Side-chain replacements in a minibinder for a plant methyltransferase domain

The starting design is an 85-residue minibinder modelled against a methyltransferase small domain-containing protein from Euphyllophyta.

Target: MDIALDVVEGQPRATPLSLVTTLEEYRKPLLPSPRRKSADIRLVARHADVYEPCDDSFALVDALLADRANICELQPSVCLEVGCGSGYVVASLALMLSDRRNIRFIATDISKSAVETTRSTLAAHNLHADVLVADLVSGIESSIAGAVDVLVFNPPYVPTADDEVGVGGIASAWAGGDRGRVVIDRMLEVVDSILSSKGWFYLVTVTANNPGEICQIMRRKGFASRIVIQRSTEEESLHVLKFWRDGTNESSDPQSNGPLVSPSGRASFLQRSLSHRLSCLVSFKSV

Starting design: SVSVEEAKKVKTLEEALAFLKKFEAQINRFSVSEIKQIVKALLEQIQNPEFFKVRKKIGKSSSKKFSHALVQQLIKAAEKEIAKQ

The two are predicted to dock like this:
């Protein structure tokens, strides 16, 4: 039993594919199906108030897939996604670890609509996770204290006015307050208490959030860091950061000694770092 | 029916608000580049200072979340300006 799945929802939504017709008429049960390592975008449920999978959720799943061998070696017992939205990320995480046993998947979102949408996405993939309405991890802190082996967060990272943070509706998916940091910084204060001694934390950021400062904050809390994936546009970079505790599960992995090369090739991590001055991108709030 | 061409037909703040709400409802079907082009066309057509202030605050889009936030803030600005009339 690779995932403790409990199929409690109703029937999956019908998929209008020619393969469905073939499966319904005759199927040879002896042929193994290819194991999916990420969610099928066609089976991701949609809701008007719930943010759909896009560039940042794709980058996050790509980062988890790039690190999959290390995650499998970690042997996680508890995986948590904060801010699960449509369920694309948590479903993908469950699928890429589906050949592992005894993993509990937990997902939270401040939006009830997101929680319901995530449950539908999981059901369509024949997956199970405990999906809860929560502001970050409020209400479950003691239940998951020191227990989370893989923690994943695609935060509301867009700089906005602070009073837009957490007011509900679809804007809760992006409204991050001053420098896009209000919700991120709240999460950083919680990570140490919920992450297990061997656990890893994956965080989506953009240049406006000052990812260098985030890494410094986490280092002062005893966490090492690296960039798993970086995707650039003209003035902004999207980063998936990974954090782990110094001196625990220390990776002898040769690839952990330097910055990762971006998907566009070997070049330019150092070049992009130089072009990302240390100045904060406050234009979304200050102007 | 949301496009650069349709944005260029907008003449009033009330029309801009209706356009922006329709645009937001289907925003996930557009790339960041397409959203930038449509917003640019609308701002040039309407020439409202409050829209330019919003655009300046949000800055250049780097992700779908930034682009969506921009459109929603333009809706809020249009609502405020219409209420002043």
């Amino acid at each position: 039993m690779d995932i403790a799945l409990d199929v409690v929802e109703g029937q999956p939504r019908a998929t209008p594919l020619s393969l469905v017709t073939t499966l319904e008429e005759y199927r040879k049960p002896l042929l193994p199906s290819p194991r999916r390592k990420s969610a099928d975008i066609r089976l991701v449920a949609r809701h008007a108030d719930v943010y759909e999978p896009c560039d940042d959720s794709f980058a996050l799943v790509d980062a988890l897939l790039a690190d999959r061998a290390n995650i499998c070696e970690l042997q996680p017992s508890v995986c948590l996604e904060v801010g699960c939205g449509s369920g694309y990320v948590v479903a993908s995480l469950a699928l890429m670890l589906s050949d592992r046993r005894n993993i509990r998947f937990i997902a939270t979102d401040i939006s009830k609509s997101a929680v319901e949408t995530t449950r539908s996405t999981l059901a369509a993939h024949n997956l199970h996770a405990d999906v809860l309405v929560a502001d970050l991890v409020s209400g479950i802190e003691s239940s998951i204290a020191g227990a989370v082996d893989v923690l994943v967060f695609n935060p509301p990272y867009v700089p906005t006015a602070d009073d837009e943070v957490g007011v509900g509706g679809i804007a809760s998916a992006w409204a991050g307050g001053d420098r896009g940091r209000v919700v991120i910084d709240r999460m950083l204060e919680v990570v140490d208490s919920i992450l297990s001694s061997k656990g890893w934390f994956y965080l989506v950021t953009v240049t406006a959030n000052n990812p260098g400062e985030i890494c410094q904050i986490m280092r002062r809390k005893g966490f090492a860091s690296r960039i798993v994936i970086q995707r650039s546009t003209e003035e902004e970079s999207l980063h998936v950061l990974k954090f782990w505790r110094d001196g625990t599960n220390e990776s002898s992995d040769p690839q952990s000694n330097g910055p990762l090369v971006s998907p566009s090739g070997r070049a330019s991590f150092l070049q992009r770092s130089l072009s990302h001055r240390l100045s904060c991108l406050v234009s979304f709030k200050s102007v | 029916s949301v496009s650069v061409e349709e944005a260029k037909k907008v003449k009033t703040l009330e029309e801009a608000l209706a356009f922006l709400k329709k645009f937001e409802a289907q925003i996930n079907r557009f790339s960041v580049s397409e959203i930038k082009q449509i917003v640019k066309a609308l701002l040039e057509q309407i020439q409202n200072p409050e829209f330019f202030k919003v655009r300046k605050k949000i800055g250049k889009s780097s992700s779908k979340k930034f682009s969506h936030a921009l459109v929603q803030q333009l809706i809020k600005a249009a609502e405020k300006e219409i209420a002043k009339q």

All structures and outcomes here come from computation, not experiment.

The binder sits mainly on its fifth helix. Its K65 reaches target D56 among aromatic side chains, F66 rests against target Y157, V158, P159 and V206, and H68, A69 and Q72 gather around target W174. The preceding loop lies beside target E235 and E236. Each trial alters the incumbent, the best design so far.

Trial 1. Would you expect K to L at position 65 to help the binder engage the target? Result: No, it should hinder engagement. The lysine forms a salt bridge with target D56 and hydrogen bonds to N154 and the backbones of P155 and A173. Leucine's side chain can supply none of these, and the variant cannot be placed reliably.

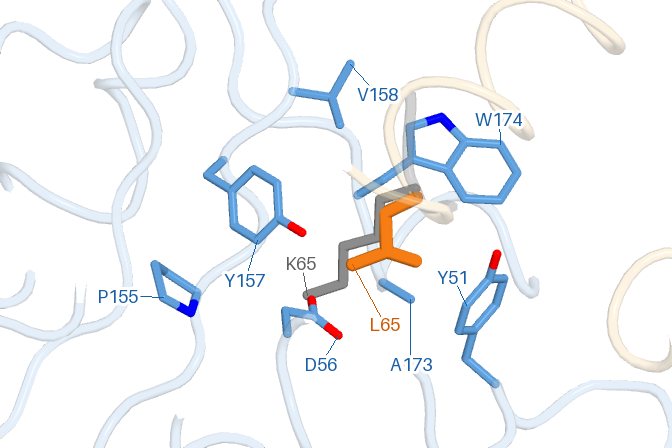
K (gray) to L (orange) at position 65, with target residues including D56 and W174 in blue. Throughout, dashed lines are the polar contacts of just the one model drawn; a bond that most other predictions lack is treated as absent in the text.

Trial 2. Does K to G at position 65 leave binding better or worse? Result: Far worse, by prediction. No dependable binding arrangement emerges. Glycine presumably forfeits both the lysine's polar bonds and its packing against target Y51, Y157 and W174.

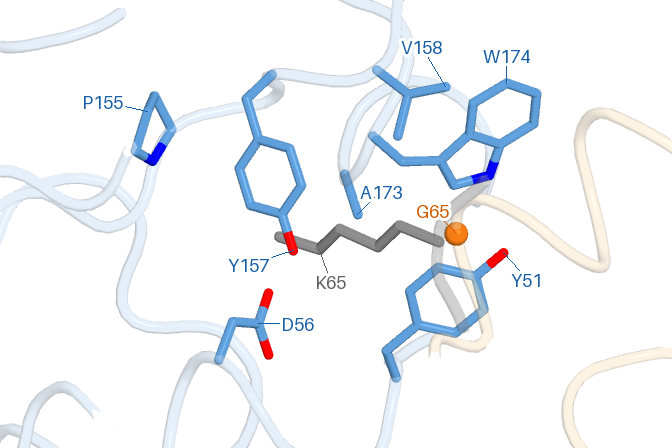
K to G at position 65, with target Y51, Y157 and W174.

Trial 3. What does K to E at position 65 do to affinity? Result: It sharply lowers predicted affinity. The variant's placement is uncertain, but a carboxylate would probably repel target D56, the lysine's partner.

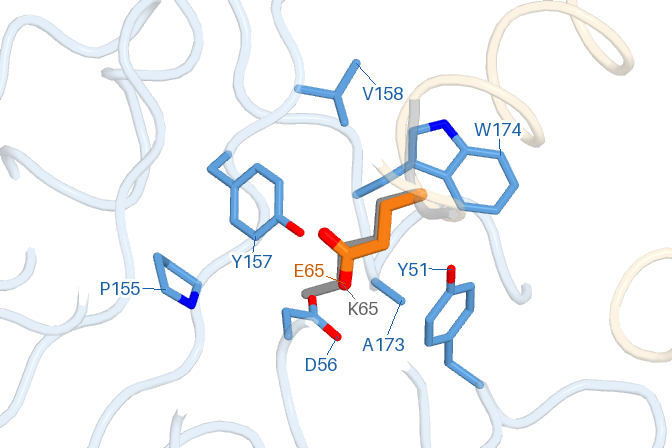
K to E at position 65, overlaid on the earlier design's pose, with target D56 and Y157.

Trial 4. Does the binder gain or lose affinity with H to F at position 68? Result: Neither is predicted, so the incumbent stays. Both rings lie against target I170 and W174. Phenylalanine also reaches target Y51, but binder K64 loses its backbone hydrogen bond to that residue, perhaps cancelling the benefit.

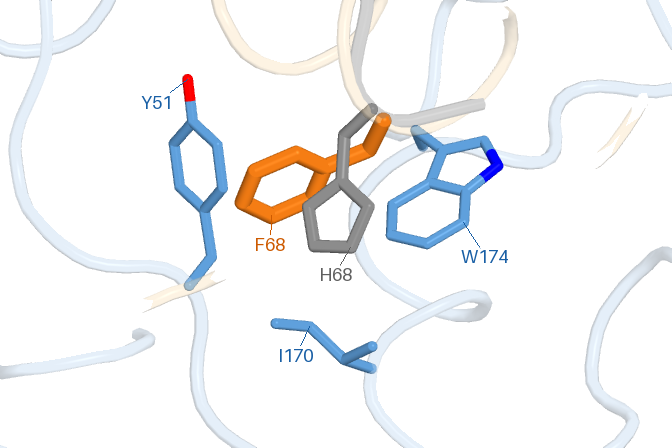
H to F at position 68, with target Y51, I170 and W174.

Trial 5. Would you expect Q to H at position 72 to help engagement? Result: Yes, it should help greatly, and this becomes the incumbent. Both side chains touch target W174, though a flat imidazole may fit the indole better. Binder A69 gains contact with target V158 while other contacts lapse, leaving the size of the gain unexplained.

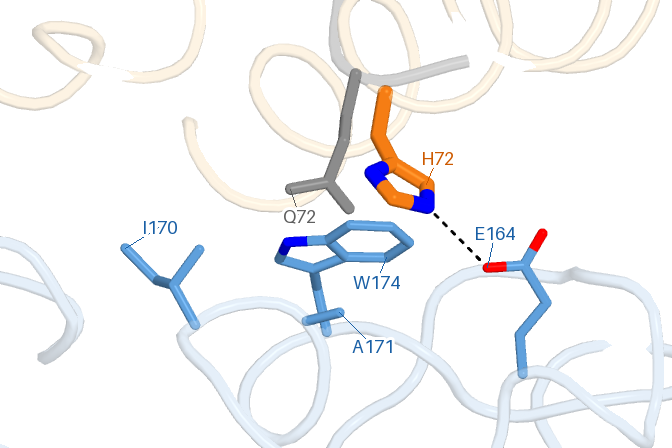
Q to H at position 72, with target E164 and W174.

Trial 6. Do I to V at position 27 and N to Q at position 28 leave binding better or worse? Result: Neither; predicted binding is about equal, and the pair is dropped. In the second helix, position 27 makes no lasting target contact either way. Glutamine keeps asparagine's contacts with target V50 and E52, adding a hydrogen bond to the E52 backbone and packing against I170, without evident benefit.

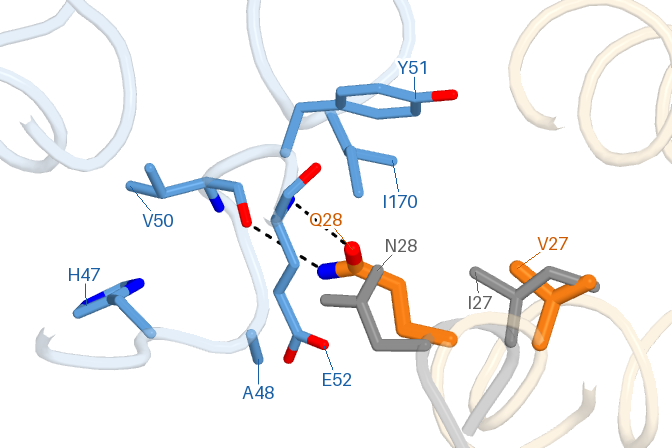
I to V at position 27 and N to Q at position 28, with target V50, E52 and I170.

Trial 7. What does S to R at position 63 do to affinity? Result: It raises computed affinity greatly and is carried forward. This loop serine hydrogen-bonds to target Y157. Arginine instead forms salt bridges with target D55 and E236, bonds to the R231 backbone and lies against L238. Its length seems to suit this acidic, partly hydrophobic patch. Binder S61 also gains a hydrogen bond to target E236.

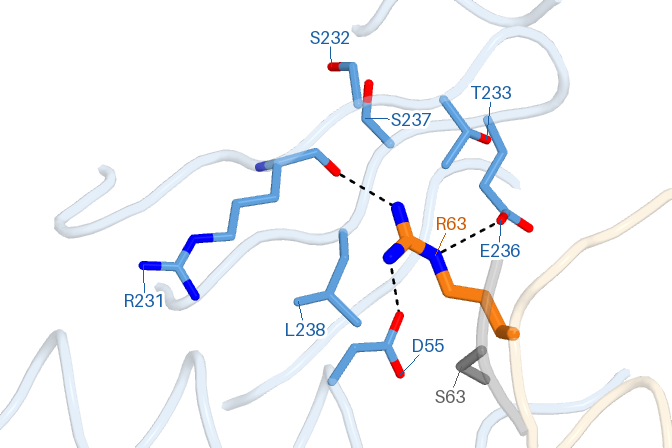
S to R at position 63, with target D55, R231, E236 and L238.

Trial 8. Is affinity gained or lost with R to L at position 63? Result: Neither, in the model, and arginine stays. Leucine gives up the salt bridges but nestles against target D55, E236 and L238, suggesting that filling this patch can substitute for charge pairing.

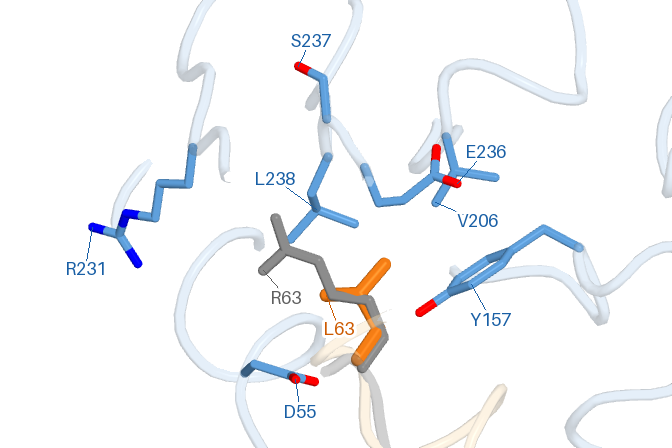
R to L at position 63, with target D55, E236 and L238.

Trial 9. Would you expect I to L at position 27 to help engagement? Result: No, predicted engagement seems unaffected, and the incumbent stands. Isoleucine only grazes target I170 and leucine has no stable partner, so little appears to be at stake.

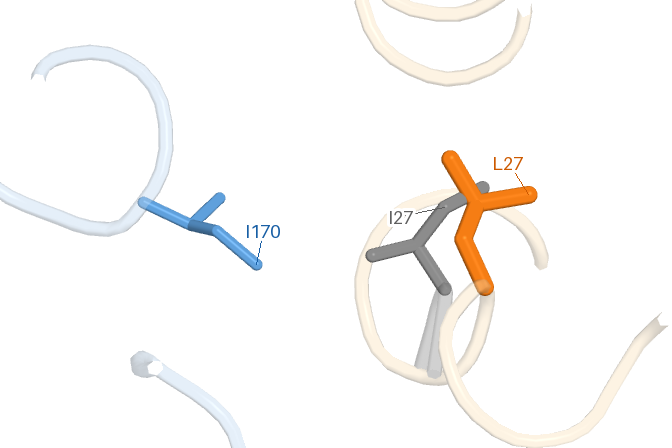
I to L at position 27, with target I170.

Trial 10. Is binding better or worse after S to I at position 61? Result: Worse, as modelled. The loop serine's hydroxyl bonds to target E236. Isoleucine cannot do this and finds no steady contact in exchange, which likely explains the decline.

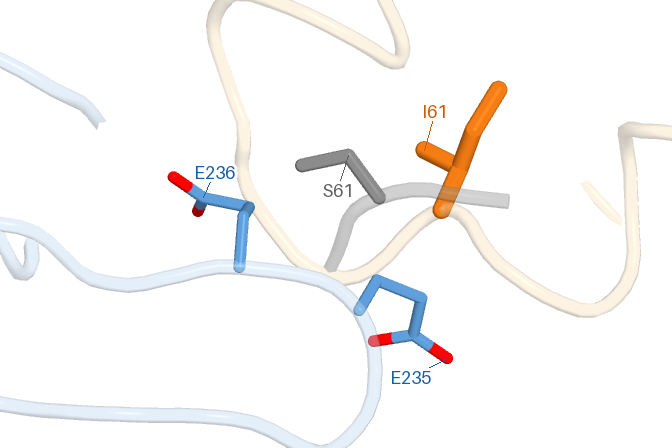
S to I at position 61, with target E235 and E236.

Trial 11. What do N to W at position 28 and Q to Y at position 73 do to affinity? Result: They lower predicted affinity. Tryptophan lies against target Y51, E52 and I170 but sacrifices the incumbent's hydrogen bonds to the target backbone at H47, A48 and V50. Tyrosine trades a hydrogen bond to target E164 for packing there and on T160, plus a bond to the A161 backbone. Either replacement could be responsible.

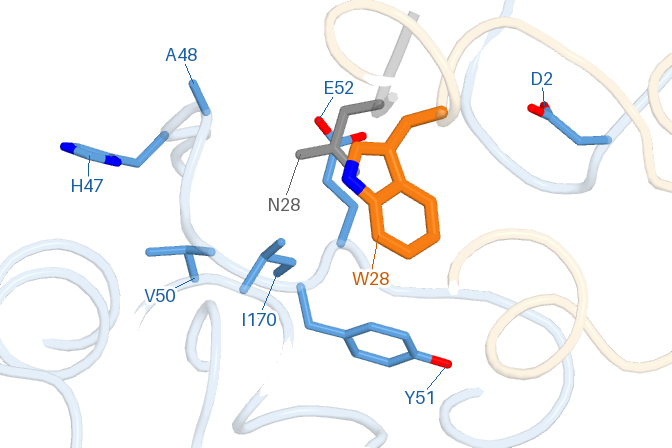
N to W at position 28, with target H47, A48, V50 and Y51.

Trial 12. Does the binder gain or lose affinity with R to K at position 63? Result: It is expected to lose affinity. Lysine keeps the charge but merely rests against target E236, without arginine's salt bridges or its reach to R231 and L238. Positive charge alone appears insufficient.

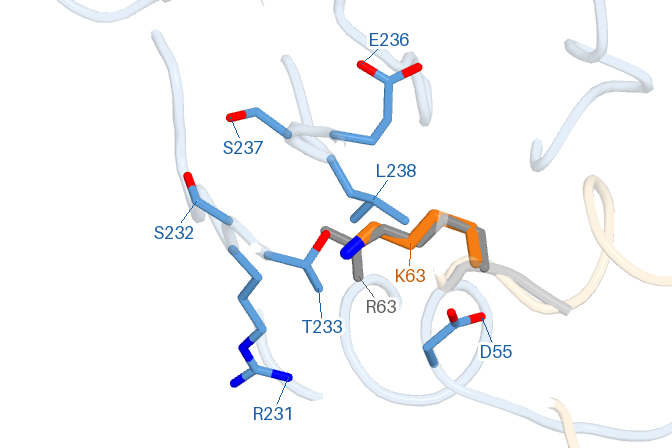
R to K at position 63, with target D55, E236 and L238.

Trial 13. Would you expect K to R at position 60 with R to N at position 63 to help engagement? Result: No, they should hinder it severely. Position 60 just brushes target E235 either way. The short asparagine bonds to target Y157 and abandons D55, R231, E236 and L238, a plausible cause that this pairing cannot isolate.

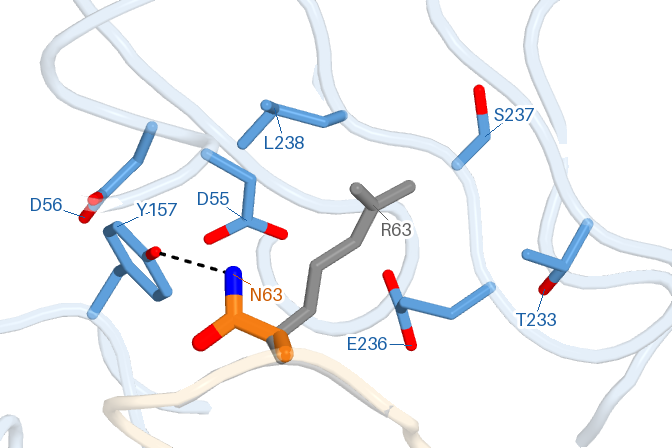
R to N at position 63, with target D55, Y157 and E236.

Trial 14. Do K to H at position 60 and K to N at position 65 leave binding better or worse? Result: Far worse, by prediction. Position 60 remains marginal. Asparagine stays among the target's aromatic rings and hydrogen-bonds to Y157, but loses the links to D56, N154, P155 and A173. That fits the single replacements at position 65, although histidine may contribute.

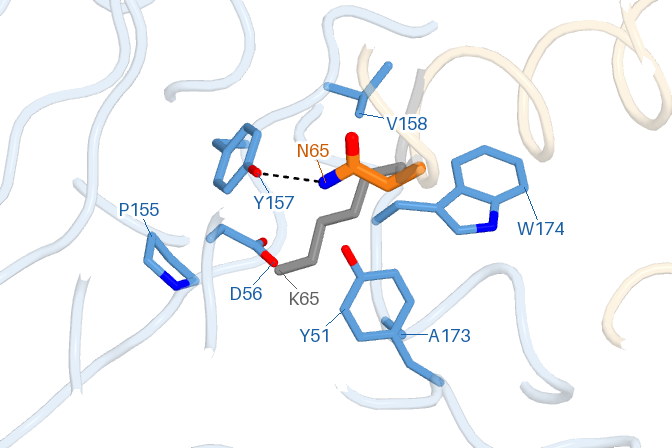
K to N at position 65, with target D56, Y157 and V158.

Trial 15. What does N to D at position 28 do to affinity? Result: It lowers computed affinity. Aspartate is similar in size but cannot donate asparagine's hydrogen bonds to the target backbone at H47, A48 and V50. It also brings negative charge close to target E52, probably adding repulsion.

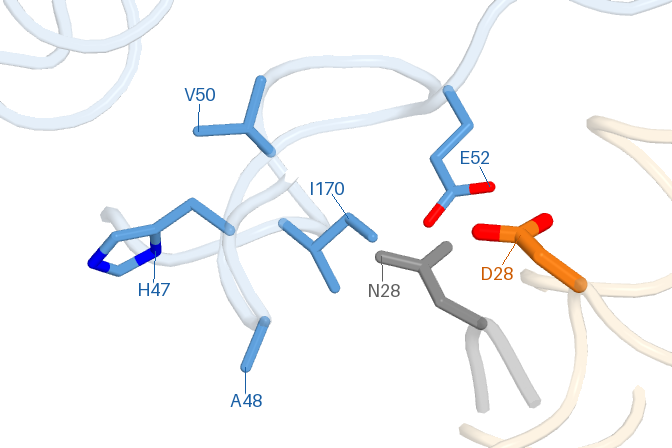
N to D at position 28, with target H47, A48, V50 and E52.

Trial 16. Is affinity gained or lost with I to V at position 27 and I to Y at position 58? Result: A gain is predicted, and both replacements enter the incumbent. In the fourth helix, I58 only skims target P159, whereas tyrosine bonds to that residue's backbone and lies against target V158. Valine has no lasting target contact. The new contacts may explain the gain, though tyrosine is not tested alone.

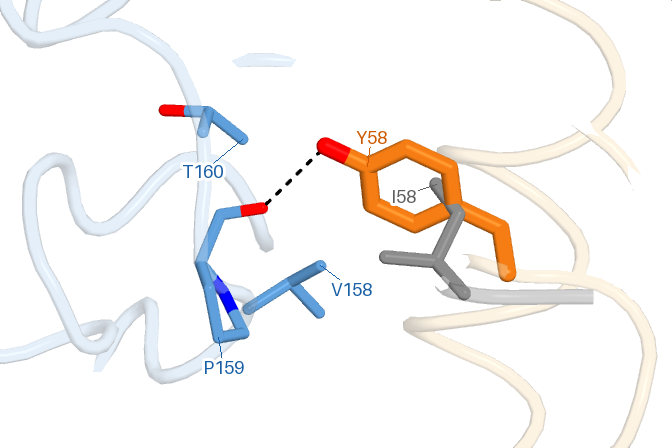
I to Y at position 58, with target V158, P159 and T160.

Trial 17. Would you expect K to Y at position 65 with Q to N at position 73 to help engagement? Result: No, they should hinder it greatly. Tyrosine fits among target Y51, Y157 and W174 but lacks the lysine's salt bridge and hydrogen bonds. The shorter asparagine scarcely reaches target E164, glutamine's hydrogen-bond partner. Both losses may matter.

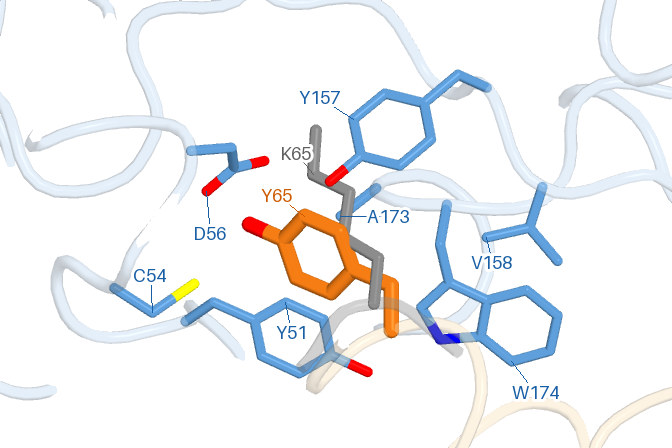
K to Y at position 65, with target Y51, D56, Y157 and W174.

The best design overall comes from trial 16 and is predicted to bind far better than the start. It carries I to V at position 27, I to Y at position 58, S to R at position 63 and Q to H at position 72, and its interface is modelled with confidence.

Final design: SVSVEEAKKVKTLEEALAFLKKFEAQVNRFSVSEIKQIVKALLEQIQNPEFFKVRKKYGKSSRKKFSHALVHQLIKAAEKEIAKQ

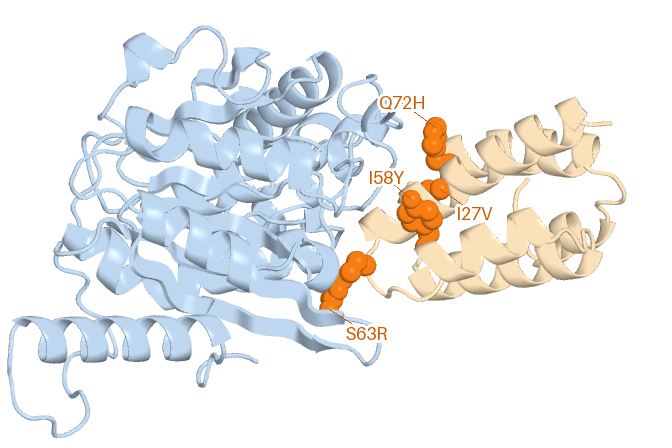
The final complex, with the target pale blue, the binder pale orange and side chains that differ from the start as orange spheres.

What does this target want from a binder? The predictions favor lysine at position 65, with its chain among the target's aromatic rings and its charged tip at D56. They favor histidine at position 72 against target W174, and arginine or leucine at position 63, reaching target D55 and E236. Binder N28 and S61 supply hydrogen bonds, as does Y58, favored together with V27. Position 68 accepts histidine or phenylalanine. Binder F66 keeps its hydrophobic seat and Q73 and K76 hold target E164, though none of these is varied alone.

The predictions argue against replacing binder K65, using serine or lysine at position 63, putting isoleucine at position 61, or setting an acidic side chain beside target E52.